Student: The site on this target poses a mixed problem. Nonpolar side chains and tyrosines sit close to a crowd of acids, with a few basic groups among them, so a binder has to bury greasy surface and answer charge in the same small area. The target is a histidine kinase/HSP90-like ATPase domain-containing protein from Pseudomonadota, and the sequence I have may be just one domain of it. The binder is a 79-residue minibinder.
Target sequence: MAPKASLSLLFKAVIEEVRDTFPLFKDIDGDNQFDFELFGGAYHVIYDALYVIIYNAAKHGKPTSHLEKFYTIDPSNYKIIVSVSSDIKDSDNEDYINSRLQVDQEMDIDNAQLSEDRSGIKKLYHLMKYDNNFVIEKIECSNRKVNIIFSYKVLHNV
Starting binder, the first parent sequence: VARELLPPEEAREVARFKIGLLVGREGLDPDSDLVREMYAFAEEGPYAMQRLAARLYREGGDAAQIRRAFERLKREVAA

Modelled complex:
Amino acid sequence: MAPKASLSLLFKAVIEEVRDTFPLFKDIDGDNQFDFELFGGAYHVIYDALYVIIYNAAKHGKPTSHLEKFYTIDPSNYKIIVSVSSDIKDSDNEDYINSRLQVDQEMDIDNAQLSEDRSGIKKLYHLMKYDNNFVIEKIECSNRKVNIIFSYKVLHNV
Amino acid sequence: VARELLPPEEAREVARFKIGLLVGREGLDPDSDLVREMYAFAEEGPYAMQRLAARLYREGGDAAQIRRAFERLKREVAA
């Protein structure tokens, strides 16, 4: 019997967990967010994905900026869409970060546990193999930001 | 530097949610004394309970290991 959880509750729970390690970490809501209740195993997968994304943002991102978060529904495809954006540090090289993100997308996911670098991104691809409803739509660094978008299909029969 | 705490009722909501995550991940009996006691403790000490539940979720463990960690937390808070 799985508990009900909203997307806003999942974000809140993850951010509080990350703040235990990074007490100054902050977030800001995007425009026109619509909250959704999740059922079954969906909230476990989304919780784990958000933890990876937000922990990496807190650990590697610009300390003085806020995590931007946005979520909405795509009714045409019966899925929720979640977008997380965080600033890179002033000293970071954008092209280098983007090249590392592309390499992580191509690497063997089973090796992700052996590296504490940006290996969290590889864990996202593992989740996608675990749950066919979870799809990584975008991982990139552009405009001095790391941008991560994923979706979760909420209806099986269309 | 101290961070801003969630309002207490929001902290309780987060604590209850994280207990539910732990129960589901580890296959705990939701009607067990352990689970009932964790939910009860979330009402009185939500900040501590949510942190413990999150840690246990990441670490994994059987019911006995979770019981021991929960008893340690209760002693630390009571002191």

Tutor: One caution covers everything that follows. Computation alone judged whether a mutation helps, hurts or leaves binding unchanged, and the structures are computed models too, so nothing here is measured. Each mutant is compared with the parent sequence, meaning the best design up to that point.

Student: Take R3→Y/E13→W, one change in the N-terminal loop and one on helix 1. What does the pair do to binding?

Tutor: It weakens binding, by prediction, so the parent sequence stays. In the parent, the binder's R3 lies near the target's R19, a like charge, and E13 rests on L9. In the mutant, Y3 lies against R19, while W13 spreads over P3, A5, L9 and Y43. The whole pose shifts: V14 loses K12, and F17 loses A5 and L9. E10 and K18 pick up new contacts, but not enough to compensate. The added bulk may be what displaces the helix, though the pair can't tell us which mutation matters.

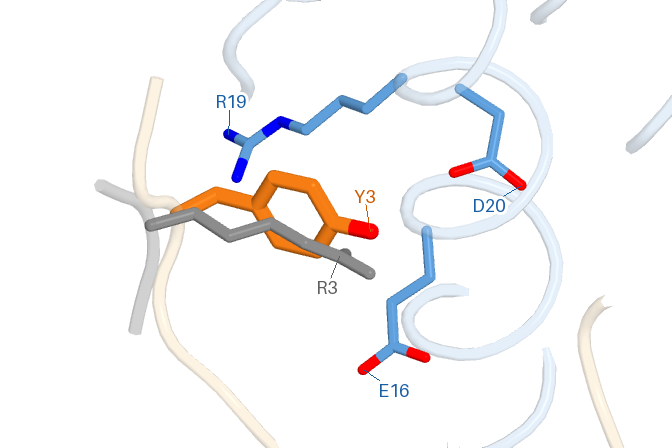
R3→Y with target residues E16, R19 and D20 in blue; the old side chain is gray, the new one orange, and the old binder is laid onto the new pose. In every panel, a dashed line is a polar contact in that particular model; the text goes by what most predictions agree on, which may be fewer bonds.

Student: Next is L6→E, in the same loop. Is its effect on affinity positive, negative or null?

Tutor: Negative, and strongly so in the predictions; the mutation is dropped. L6 normally lies against the target's K12 and E16. With glutamate there, the model no longer settles on a trustworthy bound arrangement, so there are no new contacts to read. A likely reason is that the mutation trades a nonpolar side chain for an acid right beside the acidic E16.

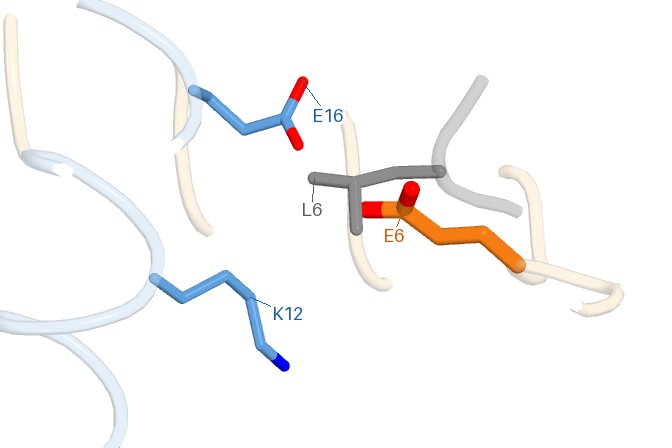
L6→E near target residues K12 and E16, with the mutant laid onto the earlier design's pose.

Student: Suppose E10→Q were present on helix 1. Would this binder become a poorer binder of the target?

Tutor: Yes, a poorer one, according to the predictions, and the parent sequence is kept. E10 forms a salt bridge with the target's K12. Q10 still reaches K12, but only through a hydrogen bond. Glutamine is neutral, so the loss of charge attraction probably accounts for the drop.

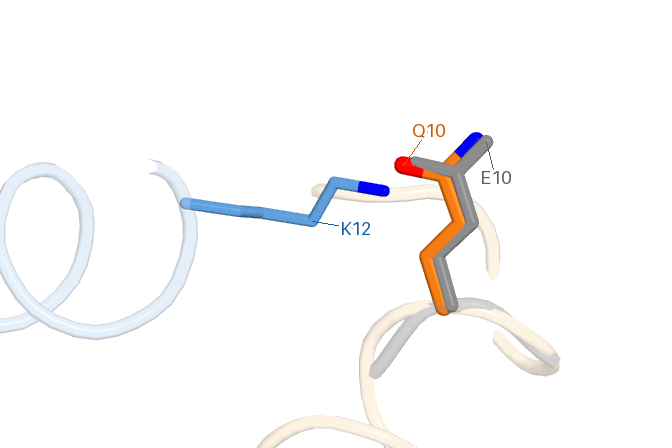
E10→Q beside target residue K12.

Student: What does Y57→F, on helix 3, do to binding?

Tutor: It weakens binding by a large margin, as modelled, so Y57 stays. The tyrosine packs against the target's Y47 and D48 and hydrogen-bonds to D48. F57 keeps Y47 and gains H44, but the hydrogen bond is gone, as is a salt bridge between the binder's R51 and D20. Phenylalanine has the ring without the hydroxyl, so the missing polar contact is the likely cost.

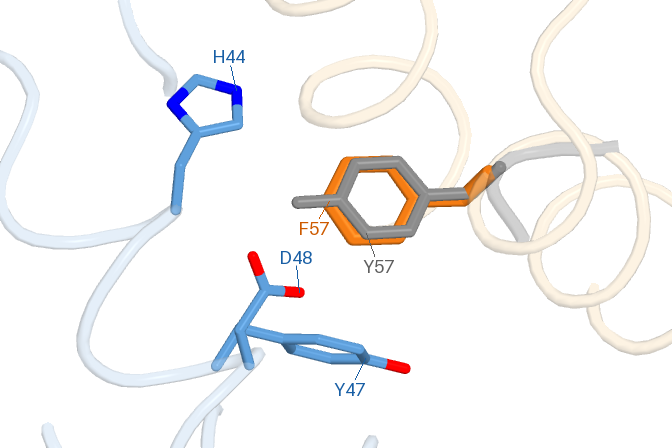
Y57→F with target residues H44, Y47 and D48.

Student: And Q50→R, also on helix 3: is the effect on affinity positive, negative or null?

Tutor: Positive, by prediction, and R50 goes into the new parent sequence. Q50 makes only glancing contact with the target's D20. R50 forms a salt bridge with D20 and lies against E16. Nearby, the binder's K18 turns from A13 toward E17 and Y47, pairing with the first and hydrogen-bonding to the second. A positive side chain among acids is a sensible explanation for the gain.

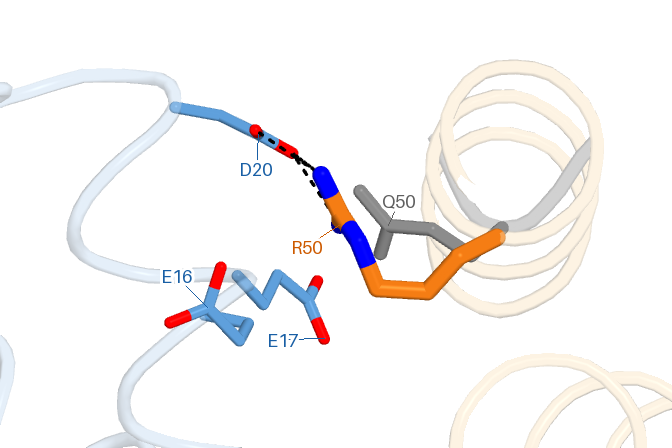
Q50→R with target residues E16, E17 and D20.

Student: Now suppose A54→S were added to that parent. Would the binder become a poorer one?

Tutor: No, a better one, in the computed ranking, so S54 is carried forward with R50. The contacts don't explain why. Both alanine and serine lie against the target's E17, and the one recorded difference elsewhere is a loss, the salt bridge between the binder's R3 and E16. I would take the gain as predicted and leave its cause open.

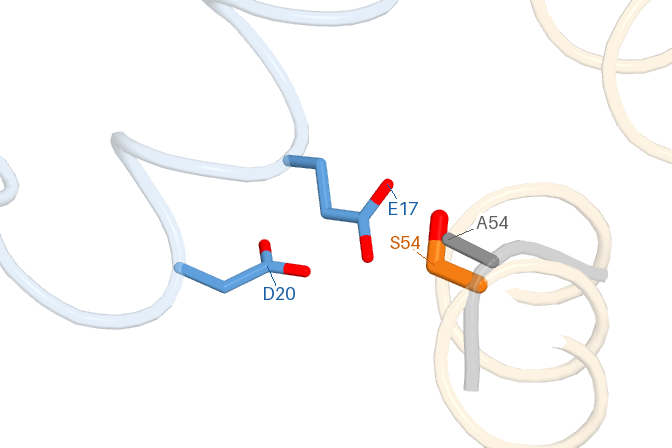
A54→S with target residues E17 and D20.

Student: What does E44→D, on helix 2, do to binding?

Tutor: Nothing notable; binding is expected to hold steady, and the parent sequence is unchanged. Neither E44 nor D44 has a lasting contact with the target. Both are acids, differing only slightly in length, so a flat result fits a position away from the interface.

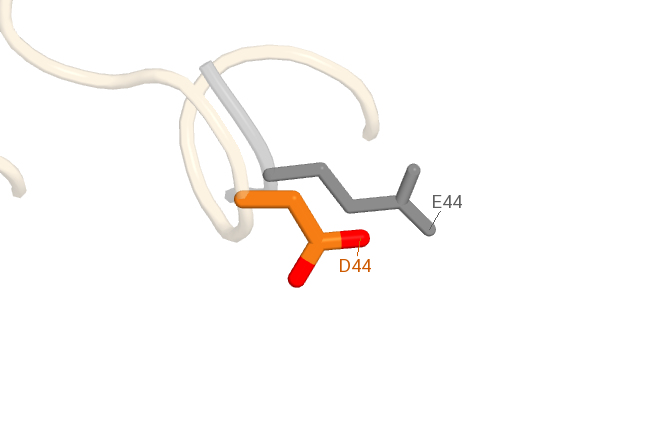
E44→D, where no target residue is close enough to be drawn.

Student: L6→R/R50→N returns to two positions we have met. Is its effect on affinity positive, negative or null?

Tutor: Negative, by prediction, so L6 and R50 both stay. R6 looks busy: it touches K12 and E16 on the target, hydrogen-bonds to the backbone of K12, and forms salt bridges with E16 and D27. N50, however, has no steady contact, so the links to E16 and D20 vanish. K18 also swings back from E17 and Y47 to A13. Losing the positive charge at 50 may outweigh what R6 gains, but the two mutations were only seen together here.

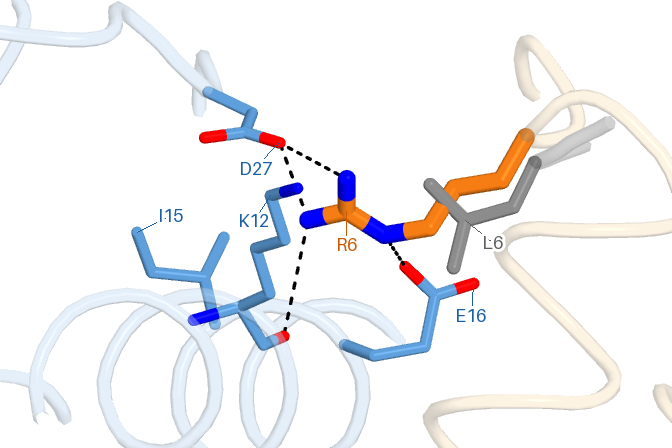
L6→R with target residues K12, I15, E16 and D27.

Student: Suppose E10→Q were present in the current parent, which now has R50 and S54. Would this binder become poorer?

Tutor: No, about as good as before, by prediction, though the parent keeps E10. The local change is the same as earlier: a salt bridge to the target's K12 becomes a hydrogen bond. This time the binder's R3 also gains a salt bridge with E16, which may make up for the lost charge pair. The same mutation can score differently once its surroundings change.

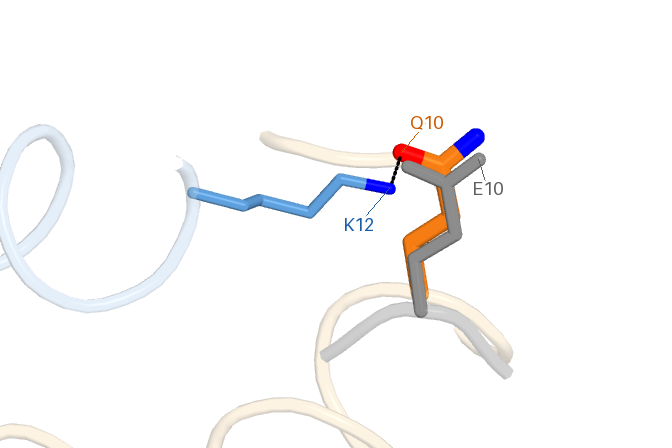
E10→Q beside target residue K12, in the parent that carries R50 and S54.

Student: What does V14→K, on helix 1, do to binding?

Tutor: It weakens binding severely in the predictions, and V14 is retained. The valine packs against the target's K12 and A13. With lysine in its place, the model finds no bound arrangement it can trust. Bringing a positive charge up to K12, where a small nonpolar side chain had been, is the probable trouble.

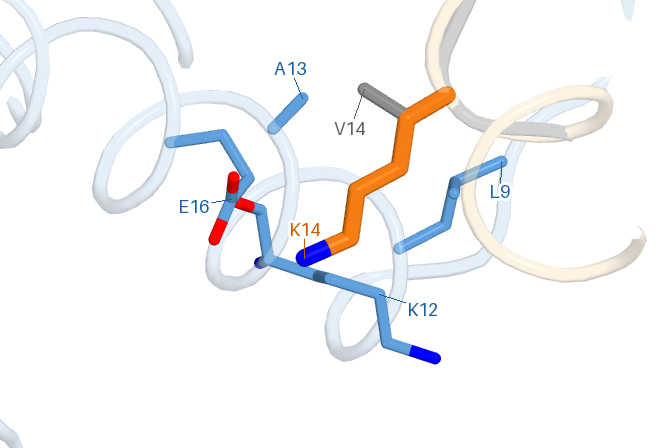
V14→K near target residues L9, K12, A13 and E16, with the mutant laid onto the earlier design's pose.

Student: Is the effect of L6→I on affinity positive, negative or null?

Tutor: Null, as far as the predictions can tell, so the parent sequence keeps leucine. L6 touches both K12 and E16 on the target; I6 keeps E16 but lets go of K12. The two side chains are equally nonpolar and nearly the same size, which probably makes the swap harmless.

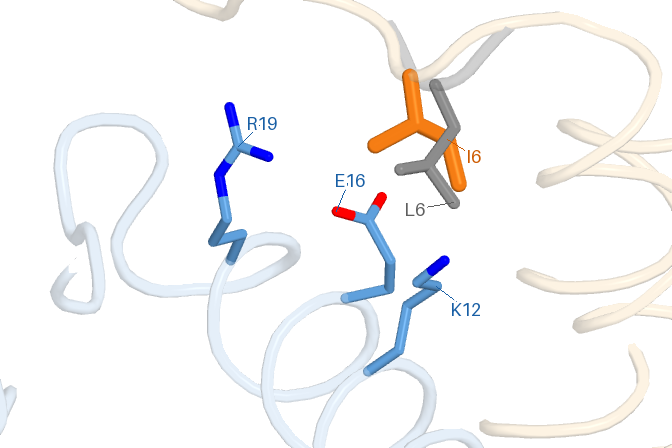
L6→I with target residues K12, E16 and R19.

Student: Suppose K18→W were present. Would this binder become a poorer binder of the target?

Tutor: Yes, a much poorer one, by prediction, and K18 stays for now. In the parent, K18 forms a salt bridge with the target's E17 and both packs against and hydrogen-bonds to Y47. With tryptophan, no dependable bound pose emerges. The side chain is bulky and uncharged, so it may crowd this spot as well as giving up the pairing with E17.

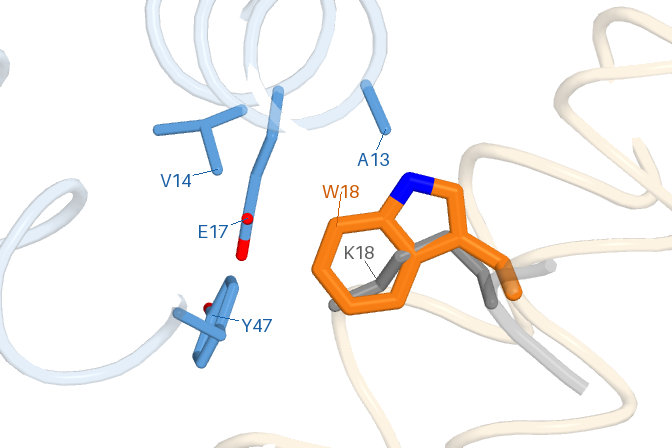
K18→W with target residues A13, V14, E17 and Y47.

Student: What does E10→D/R50→H do to binding?

Tutor: It weakens binding greatly, as computed, so neither mutation is kept. D10 preserves the salt bridge with the target's K12. H50 is another matter: it only grazes E16 and no longer pairs with D20. Histidine carries much less positive charge than arginine at neutral pH, which would suit this acidic corner poorly. That points suspicion at position 50, but the pair doesn't isolate it.

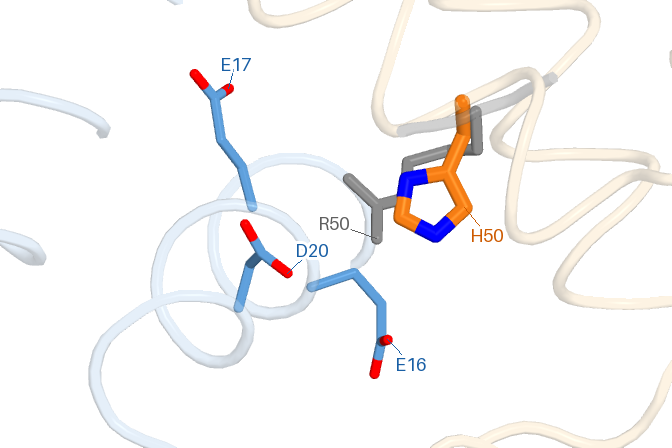
R50→H with target residues E16, E17 and D20.

Student: F17→L sits in the middle of helix 1. Is its effect on affinity positive, negative or null?

Tutor: Null, by prediction, and the parent keeps F17. The phenylalanine covers a broad nonpolar patch of the target: A5, L9, L10, A13, Y43 and Y47. L17 gives up A5 and Y47 but holds the rest, and its backbone hydrogen-bonds to Y43. Leucine is smaller but still nonpolar, which may be enough here.

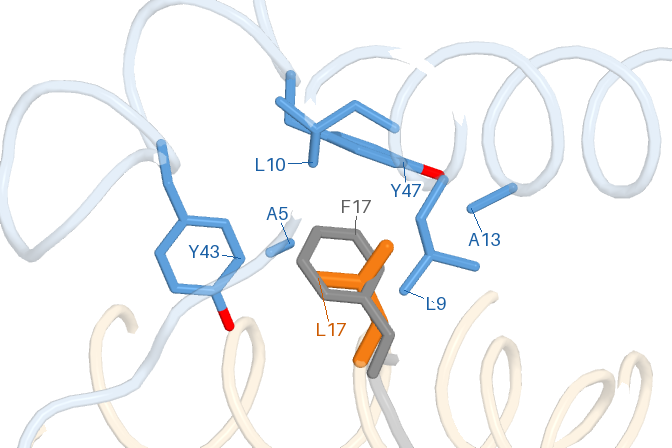
F17→L with target residues A5, L9, L10, A13, Y43 and Y47.

Student: Suppose L6→I/L21→I were present, in the loop and on helix 1. Would this binder become poorer?

Tutor: No, about as good as before, in the predicted ranking; the parent sequence stands. I6 again touches only E16. I21 keeps all of leucine's partners on the target, Y43, H44 and Y47, and adds P3. Elsewhere, E13 loses L9 and R51 loses its salt bridge with D20, while R3 gains one with E16. Exchanging one nonpolar side chain for another of like size is a mild change, which fits the flat result.

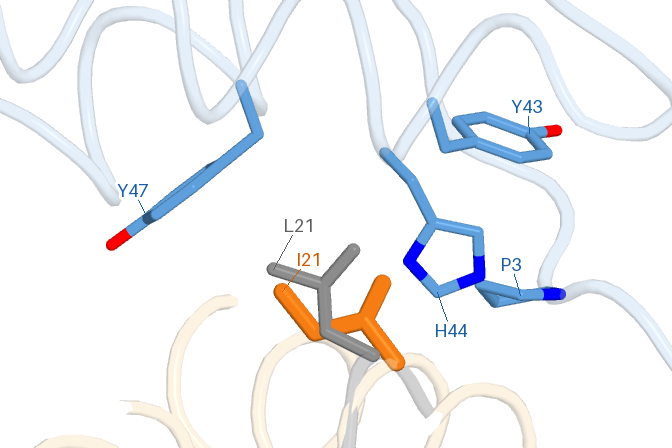
L21→I with target residues P3, Y43, H44 and Y47.

Student: What does L5→E/K18→M do to binding?

Tutor: It strengthens binding, by prediction, and both mutations enter the parent sequence alongside R50 and S54. L5 had no steady contact; E5 comes near the target's E16, a like charge. M18 gives up the salt bridge with E17 and the hydrogen bond to Y47, but packs on A13 and Y47. R3 regains its salt bridge with E16. Methionine's slim, nonpolar side chain may suit the A13 and Y47 surface, yet the credit can't be divided between the two mutations.

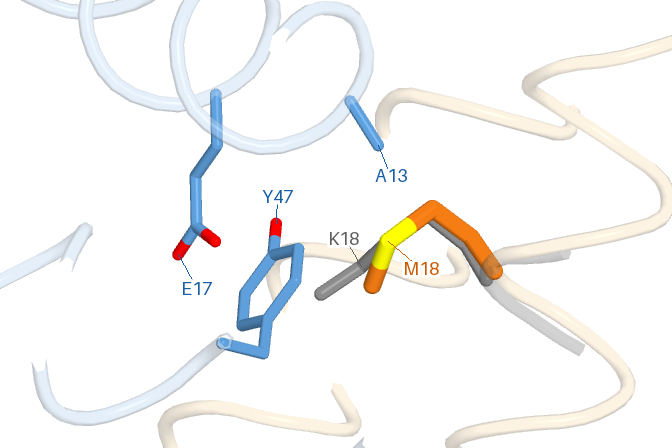
K18→M with target residues A13, E17 and Y47.

Student: And E13→K, on helix 1: is the effect on affinity positive, negative or null?

Tutor: Null, by prediction, so E13 remains. The glutamate packs on the target's L9, while K13 hardly meets it; L21 gains a contact with P3. The original contact was modest, so reversing the charge probably has little to disturb.

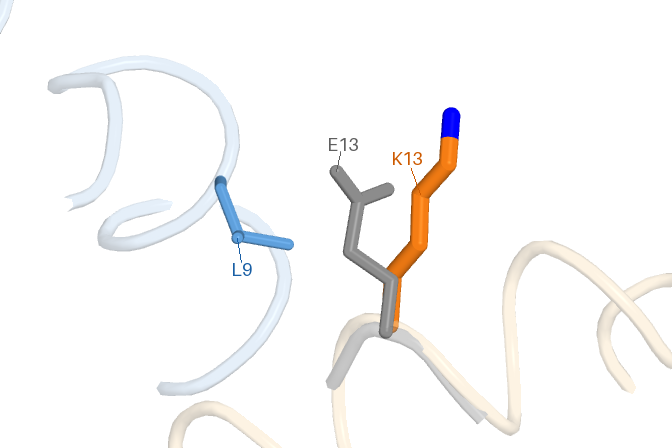
E13→K with target residue L9.

Student: So which design ranks best overall?

Tutor: The parent sequence as it now stands, with Q50→R, A54→S, L5→E and K18→M. It is predicted to be far better than the starting binder, with a confidently modelled interface.
Best design: VAREELPPEEAREVARFMIGLLVGREGLDPDSDLVREMYAFAEEGPYAMRRLASRLYREGGDAAQIRRAFERLKREVAA

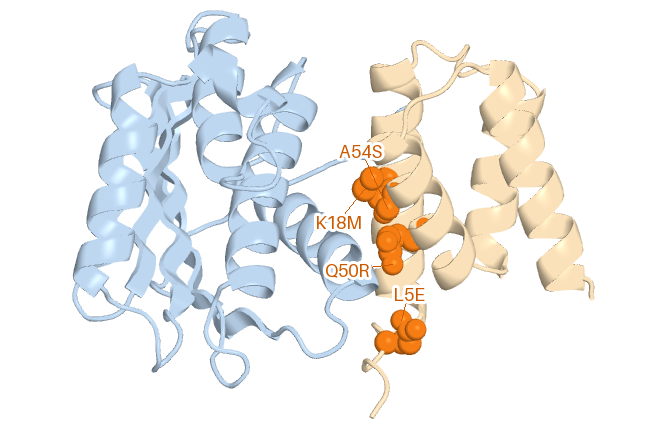
The whole complex, with the target in pale blue, the binder in pale orange, and the side chains that differ from the start as orange spheres.

Student: What, then, does this target want from a binder?

Tutor: The predictions favor a nonpolar face on helix 1 with charged and polar contacts around it. Positions 6, 14, 17 and 21 should be nonpolar. Leucine and isoleucine look interchangeable at 6, and apparently at 21, while 17 accepts phenylalanine or leucine. Avoid glutamate at 6, near the target's E16, and lysine at 14, near K12.

Position 18 needs a side chain that is not too bulky: tryptophan loses the pose, whereas lysine and methionine are both modelled in place. Methionine's benefit remains tied to L5→E.

Helix 3 should bring positive charge to the target's acids. R50 pairs with D20, and both mutants that removed it ranked worse, though each also carried a second change. R58 pairs with E17, and on helix 1, R25 pairs with D48; neither was varied. Keep tyrosine at 57, because removing its hydroxyl was costly in the predictions. Serine at 54 is favored for reasons the contacts don't show.

At position 10, an acid facing K12 is the safer choice, although glutamine cost nothing in the later parent. Position 13 is tolerant of a charge reversal, and 44 lies out of contact, so neither looks like a strong lever. These are computed preferences, and whether any of these designs really binds is still unknown.